Fitting a Minibinder to Adenylylsulfate Kinase

A protein surface that mixes oily side chains with charges and backbone groups poses two problems at once. A binder must cover the nonpolar parts closely, yet it pays a price for any polar group that it takes out of water and leaves without a partner. The site considered here, on adenylylsulfate kinase from Pseudomonas sp. HAR-UPW-AIA-41, is such a surface. Its helices present L42, F43, L67, W70 and L71, a strand presents V32, and polar residues such as K25, R73 and Q74 lie nearby.

The target sequence is: MVIWLIGLSGAGKTTIGKCVHREWKKHEPNTVLVDGDEIRELFSLNQEDSDYSLDGRRKNAERIKHLCAWLDRQGVNVVCNILLLFGDVSDWNRENLSGYLEVYISTPLNVVKKRDSKGLYSAAEKGEMKNVVGIDIPFPPPAHPDLTIDNSDSNPEHELVAKQILSRVKGHAA

The starting binder, a 64-residue minibinder, is: QRVRFEELERDPRQQRKARELARELLGPDPSDEQVRRALEAIQKVANQLNERGENGAEYLAEDR

Predicted structure:
């Protein structure tokens, strides 16, 4: 079973993903977390700005897709947090994975800009950083998510959100 | 049954599986450094299978 958590930078997908991984692994020990930023960093020799271009983001999405499929073919459950721009990757997952749950972490752009805890969005607006999704690269929401989570609250119950996500996995005990 | 991965350098069967995946991820004619990075990424993910699920030490940055 493979779960993808899709959302903007600052949407909360990493925090929710860690909660899903921890909760799922309690009952399903063959479970891993795949973080999109971590995979980008591991494949990048020098963390160039081109790694964040549309081409660089497609290459990273393809690597993550193949990694998740390889784990899935071995009976490993995967929770993956990714900023995904490419609907054909979602379609491939639906057609090729043993089970696929697509979760959209729906935090509005104005909320993630206000959160801006790492200065990413303000640096992009000043022209000091390029290839920021939501500023100079558009973010198309997923066309057909299986679940949409509104994470706009300042103090969400991420463990309850993780249980809500896992309740959609067939055969999982909440 | 739990799936377990040892260090890739010590298990030829896991090395073959990981090399096959690395070729899928990298495409044709990867450099030695690209192969090393791919195997490192695979090993890092695989190491989670050796843990019971109390992994609170690792913080991952959010995507740009």
């Amino acid at each position: 079973m493979v779960i993808w958590l899709i959302g903007l930078s600052g949407a909360g997908k990493t925090t929710i993903g860690k909660c899903v991984h921890r909760e799922w692994k309690k009952h399903e020990p063959n479970t891993v977390l795949v973080d999109g930023d971590e995979i980008r960093e591991l494949f990048s020799l020098n963390q160039e700005d081109s790694d964040y271009s549309l081409d660089g983001r497609r290459k990273n999405a393809e690597r993550i897709k193949h990694l998740c499929a390889w784990l899935d073919r071995q009976g490993v459950n995967v929770v993956c947090n990714i900023l995904l721009l490419f609907g054909d990757v979602s379609d491939w997952n639906r057609e090729n994975l043993s089970g696929y749950l697509e979760v959209y972490i729906s935090t509005p752009l104005n909320v993630v800009k206000k959160r801006d805890s790492k200065g990413l969005y303000s640096a992009a607006e000043k022209g000091e950083m390029k290839n920021v999704v939501g500023i100079d690269i558009p973010f198309p929401p997923p066309a057909h998510p299986d679940l949409t989570i509104d994470n706009s609250d300042s103090n969400p119950e991420h463990e309850l959100v993780a249980k809500q996500i896992l309740s959609r996995v067939k055969g999982h005990a909440a | 049954q739990r799936v377990r991965f040892e260090e890739l350098e010590r298990d030829p069967r896991q090395q073959r599986k990981a090399r096959e995946l690395a070729r899928e991820l990298l495409g044709p004619d990867p450099s030695d450094e690209q192969v090393r990075r791919a195997l490192e990424a695979i090993q890092k993910v695989a190491n989670q299978l050796n843990e019971r699920g109390e992994n609170g030490a690792e913080y991952l940055a959010e995507d740009r």

All structures and changes in binding described here come from computation, not from experiment. The binder initially meets the site mainly through its second and third helices, with further contacts from both ends of its chain. Each variant is made from the best design so far and compared with it, and every swap is in the binder.

The first variant combines I42L and E51K, both in helix 3, and is predicted to diminish binding. Beforehand, I42 rests against the target's W70, and E51 grazes the target's K25. The variant cannot be placed reliably, so its contacts are unknown. Leucine may fit the tryptophan less well, or the new lysine may be repelled by K25, but the two effects cannot be separated. Neither swap is kept.

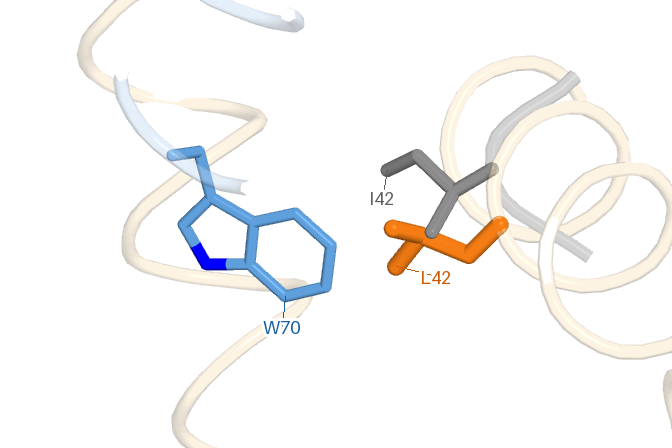
The I42L swap beside target W70, with the old side chain in gray, the new one in orange and the target in blue. Throughout, dashed lines are the polar contacts of just the one model drawn; some don't hold up in repeat predictions, and the text doesn't count them.

Together, R52N in helix 3 and L60K in helix 4 are predicted to boost binding greatly. R52 had brushed the target's K25, and L60 its K18, while neither replacement makes a lasting contact. Elsewhere, binder L26, R37 and E40 gain contacts with target R63, F43 and L42, respectively, and the binder's N-terminus lets go of target N30. Removing a positive charge near K25 may help, although neither swap can be credited alone. Both are carried forward.

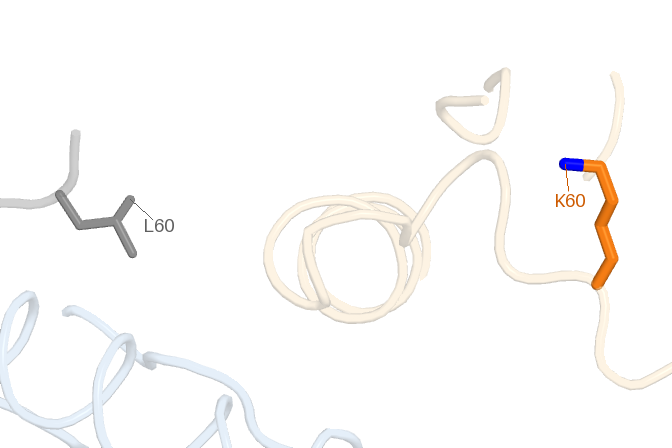
The L60K swap, with the old binder overlaid on the new pose and no target residue near enough to show.

F5L, in helix 1, is predicted to boost binding further. F5 touched the target's W70 in the starting design, but by this stage it has no stable contact, and leucine makes none either. The contacts do not explain the gain. L5 joins the best design so far.

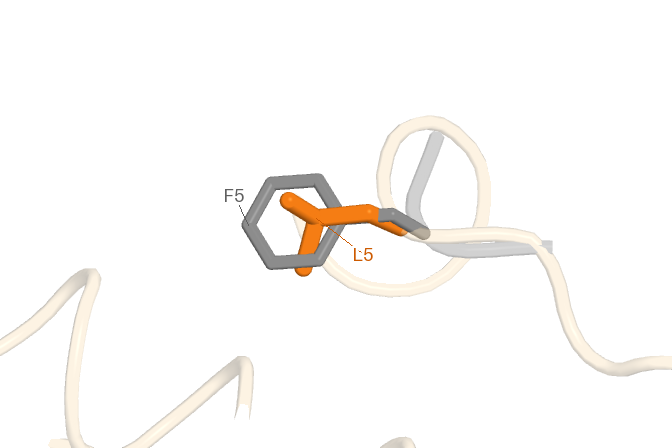
The F5L swap, with no target residue within drawing range.

With A38M in helix 3 and K60G in helix 4, predicted binding diminishes sharply. A38 had only skimmed the target's F43, K60 had no regular partner, and the variant has no trustworthy placement. Methionine might crowd a space that suits alanine, or glycine might loosen its helix by making the backbone more flexible. The pair is discarded.

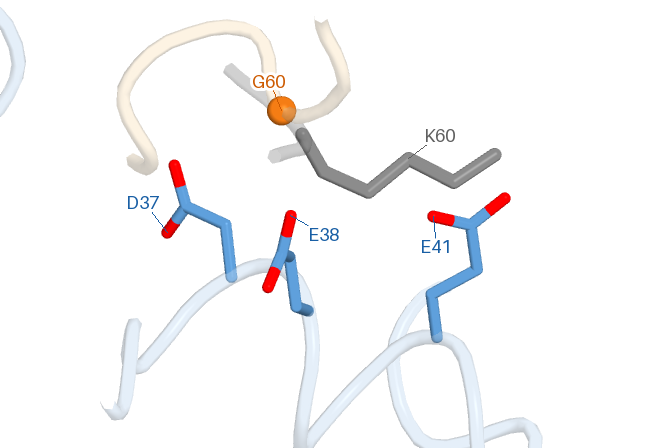
The K60G swap, shown with target D37, E38 and E41.

Pairing L26F in helix 2 with E62R in the C-terminal tail leaves predicted binding about the same. Phenylalanine lies against the target's F43 and R63, just as leucine does. Arginine makes only glancing contact with the target's D37 and Y52. Binder R37 and K44 pick up contacts with target L45 and L42, without evident benefit, and the swaps are not retained.

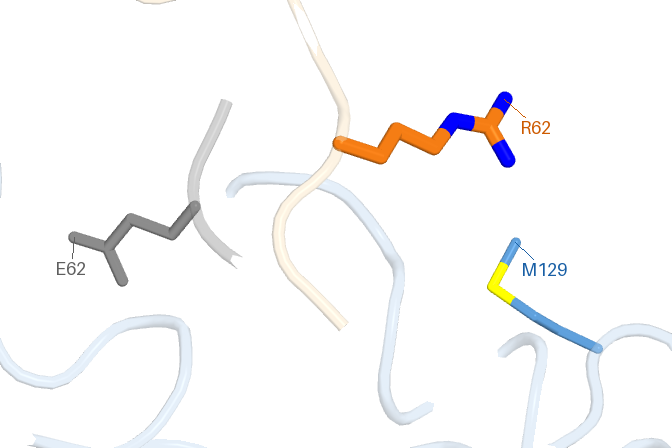
The E62R swap near target M129, with the old binder overlaid on the new pose.

L26F alone is also predicted to have little effect on binding. The pose shifts and binder K44 reaches target L42, but position 26 still meets target F43 and R63. This spot apparently accepts either an aliphatic or an aromatic side chain, with no reward for the extra bulk. L26 stays.

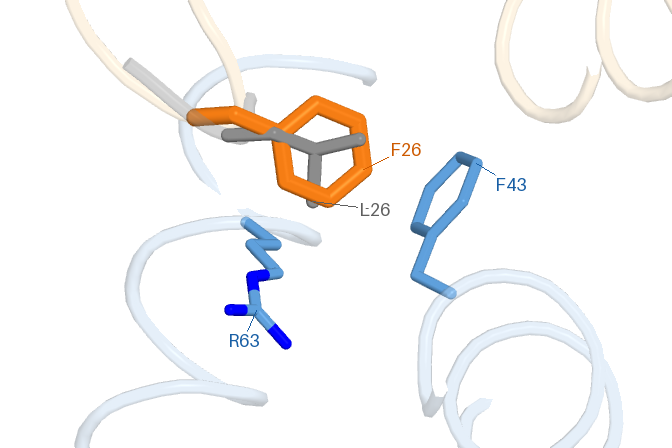
The L26F swap beside target F43 and R63.

The next variant carries R37K in helix 3 and Y59F in helix 4, and its predicted binding is essentially unchanged. R37 lies along the target's L42 and F43 and hydrogen-bonds to the backbone of L42 and S44. Lysine, also a long chain with a positive tip, preserves all of this except the bond to L42. Neither ring at position 59 has a persistent contact in this pose. The swaps are set aside.

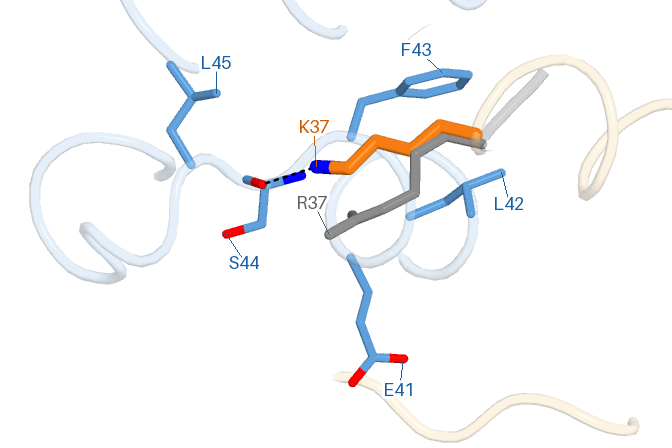
The R37K swap among target E41, L42, F43, S44 and L45.

L49W, in helix 3, is predicted to diminish binding severely. Leucine nestles against the target's N30 and V32, where a loop runs into a strand, whereas the tryptophan variant finds no dependable pose. The large, rigid indole probably does not fit there, and L49 remains.

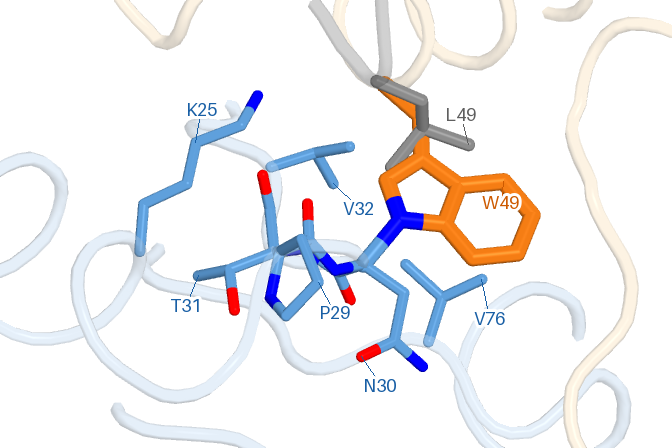
The L49W swap, shown with target K25, P29, N30, T31, V32 and V76.

On its own, E62R makes no appreciable difference to predicted binding. Neither glutamate nor arginine holds on to the target, which suggests that this tail position faces solvent and tolerates either charge. E62 is left in place.

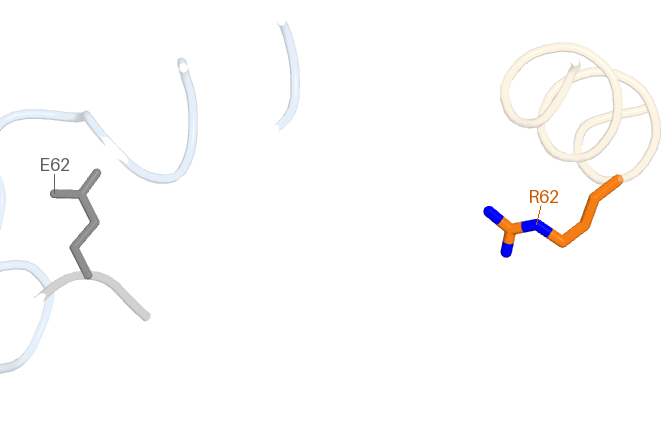
The E62R swap, with the old binder overlaid on the new pose and no target residue close by.

Combining Q48V in helix 3 with E62N is predicted to diminish binding greatly. Q48 lies against the target's V32 and hydrogen-bonds to the backbone of L33, while its own backbone bonds to the target's K25. E62 has no stable contact. The variant's pose is uncertain, but valine cannot supply a side-chain hydrogen bond, making Q48V the likelier cause. Both swaps are dropped.

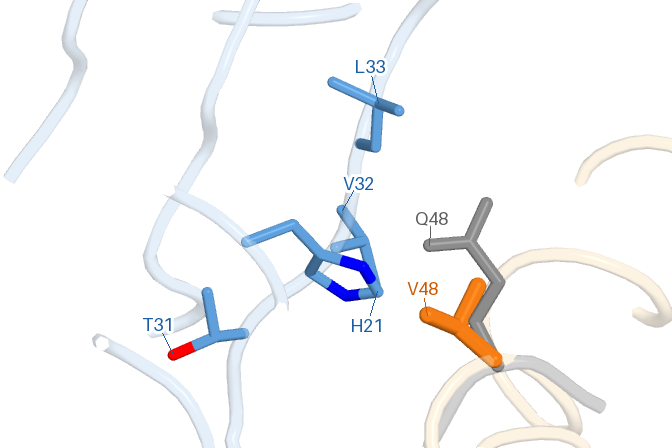
The Q48V swap near target H21, T31, V32 and L33, with the variant overlaid on the earlier pose.

A variant with L26F and L49F is predicted to diminish binding. F26 keeps the contacts with target F43 and R63. F49 keeps those with target N30 and V32 and adds V76, and binder Q48 gains a hydrogen bond to target H21. Since L26F alone is neutral, the loss points to L49F. As with tryptophan, an aromatic ring seems to fit poorly here, even though it touches more of the target. The variant is not adopted.

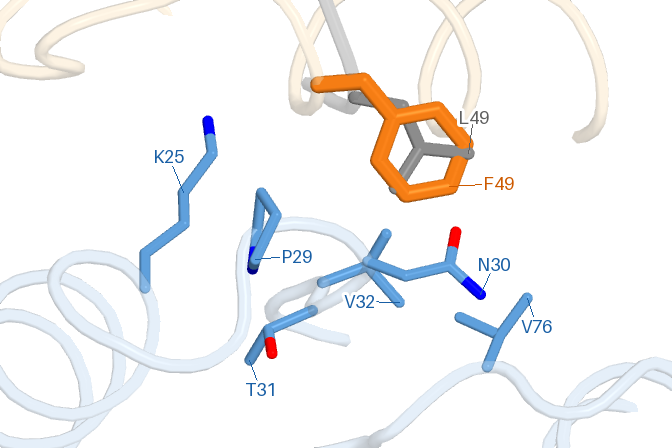
The L49F swap, shown with target K25, P29, N30, T31, V32 and V76.

E54M, in the loop after helix 3, together with K60L, is predicted to boost binding. E54 had no lasting contact, but methionine settles against the target's P29 and N30, plausibly because a flexible nonpolar chain suits the proline ring. The restored L60 lightly touches target Q74 and V76, which lysine did not hold. The pose also shifts: binder K17 hydrogen-bonds to target Q74, and the target's K25 trades its bond with Q48 for one with N52. The gain belongs to the pair, and both swaps enter the best design so far.

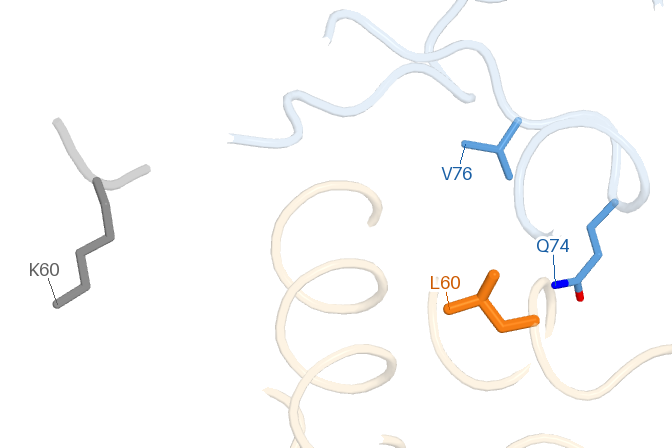
The K60L swap near target Q74 and V76, with the old binder overlaid on the new pose.

Predicted binding holds level with K17R, in helix 2. Both side chains lie against the target's W70 and hydrogen-bond to its Q74. A long hydrocarbon stem ending in a hydrogen-bond donor appears sufficient, and K17 is retained.

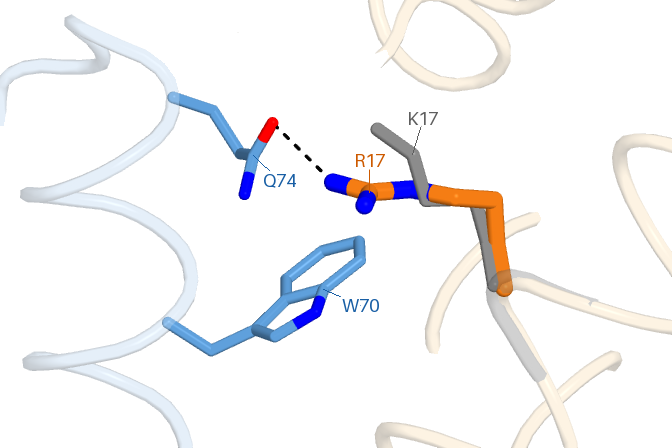
The K17R swap beside target W70 and Q74.

When K17R is joined by L49I, binding is predicted to diminish. R17 behaves as before, but I49 touches only target V32, giving up N30, and binder Y59 loses a hydrogen bond to the backbone of target G75. New contacts from binder Q48 and E51 do not compensate. Because K17R alone is neutral, L49I is the probable cause. Isoleucine is the same size as leucine but branches nearer the backbone, so shape seems to matter here as well as bulk. Neither swap is kept.

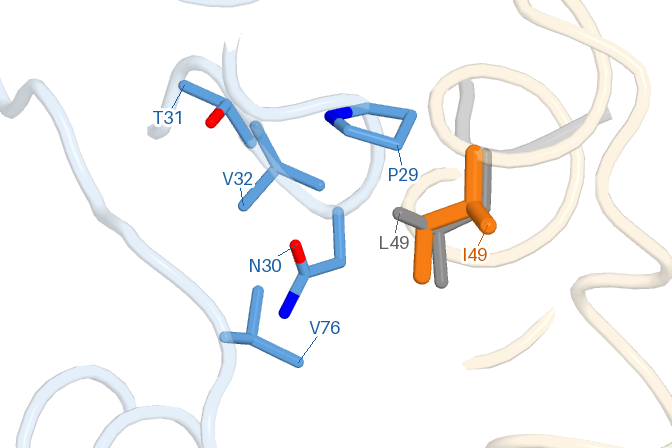
The L49I swap, shown with target P29, N30, T31, V32 and V76.

A38S and V45I, both in helix 3, together leave predicted binding much as it was. Serine skims the target's F43 as alanine does, and isoleucine meets the target's L71 as valine does. These modest increases in size seem to be accommodated, but they bring no new partners and are not carried forward.

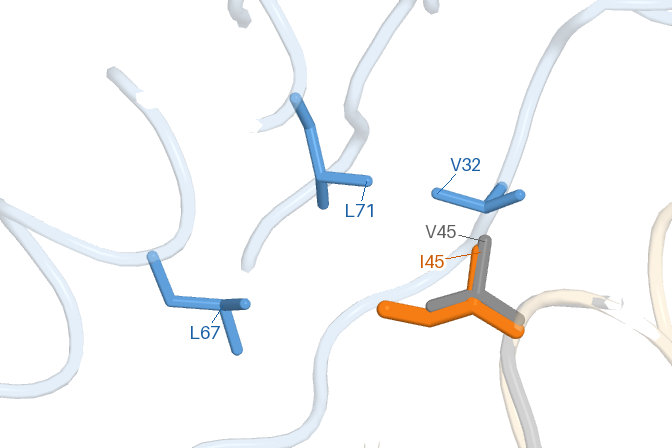
The V45I swap among target V32, L67 and L71.

For Q48I, the prediction is that binding diminishes steeply. Isoleucine still contacts the target's V32, but the hydrogen bond to the backbone of L33 disappears, and binder R64 leaves target Q74. This agrees with the variant containing Q48V. The exposed edge of a strand offers backbone groups that need polar partners, and a branched hydrocarbon probably covers them without satisfying them. Q48 stays.

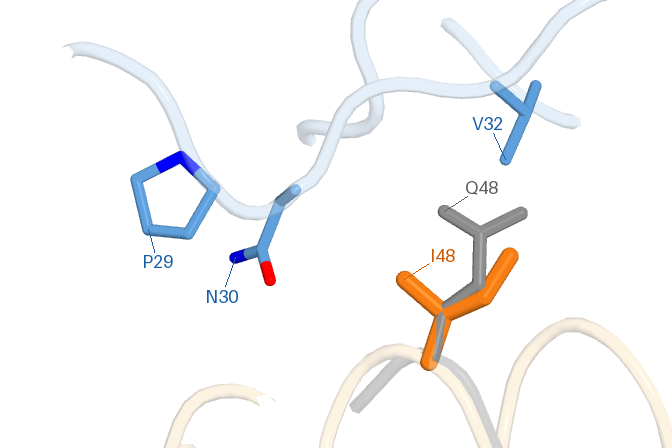
The Q48I swap near target P29, N30 and V32, with the old binder overlaid on the new pose.

L26F with N52D is predicted to neither boost nor diminish binding appreciably. F26 again meets target F43 and R63. N52 hydrogen-bonds to the target's K25 and to the backbone of P29 and T31. Aspartate forms a salt bridge with K25, as binder E51 now also does, but it has no amide to donate hydrogen bonds and loses the backbone links. Binder E20 also loses its bond to target W70. Gains and losses appear to cancel, and the swaps are not kept.

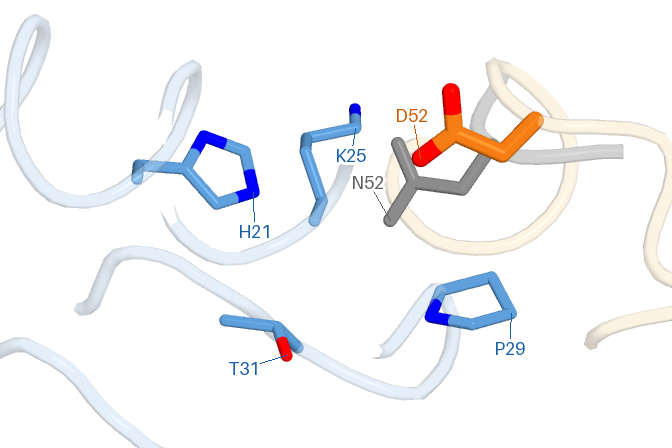
The N52D swap among target H21, K25, P29 and T31.

The best design overall is therefore the one obtained with E54M and K60L. It differs from the start by F5L, R52N and E54M, position 60 having returned to leucine. Its interface is modelled with confidence, and it is predicted to bind far better than the starting design.

Its sequence is: QRVRLEELERDPRQQRKARELARELLGPDPSDEQVRRALEAIQKVANQLNENGMNGAEYLAEDR

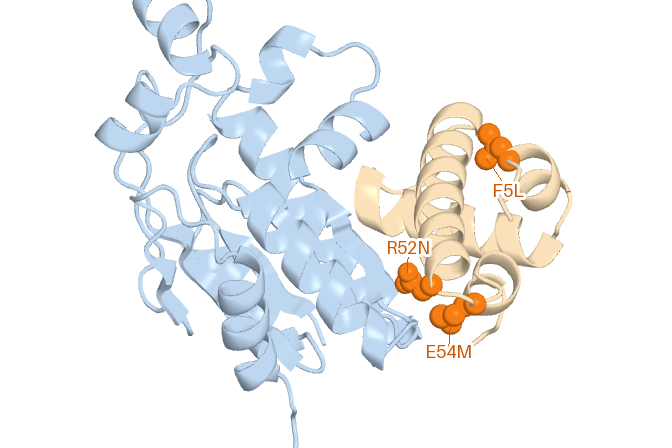
The final complex, with the target in pale blue, the binder in pale orange and the side chains that differ from the start as orange spheres.

The predictions favor a binder that covers the target's F43, L67, W70 and L71 with nonpolar side chains, here L21, L25, L26, A41, I42 and V45. Enlarging positions 26 or 45 brings no evident gain. Polar binder residues border this core: K17 bonds to target Q74, E20 to W70, E24 to R73, R37 to the backbone of L42, and Y59 to the backbone of Q74 and G75. Lysine and arginine serve about equally at positions 17 and 37.

The clearest preferences lie beside the target's strand and the loop leading into it. There the predictions favor glutamine at binder position 48, to bond with the backbone of L33, and leucine at 49, to fit against N30 and V32. The better designs also have asparagine or aspartate at 52, facing K25, and methionine at 54, over P29, although neither position is tested alone. The choices to avoid are a branched hydrocarbon at 48 and an aromatic ring or isoleucine at 49, along with the pairs I42L with E51K and A38M with K60G.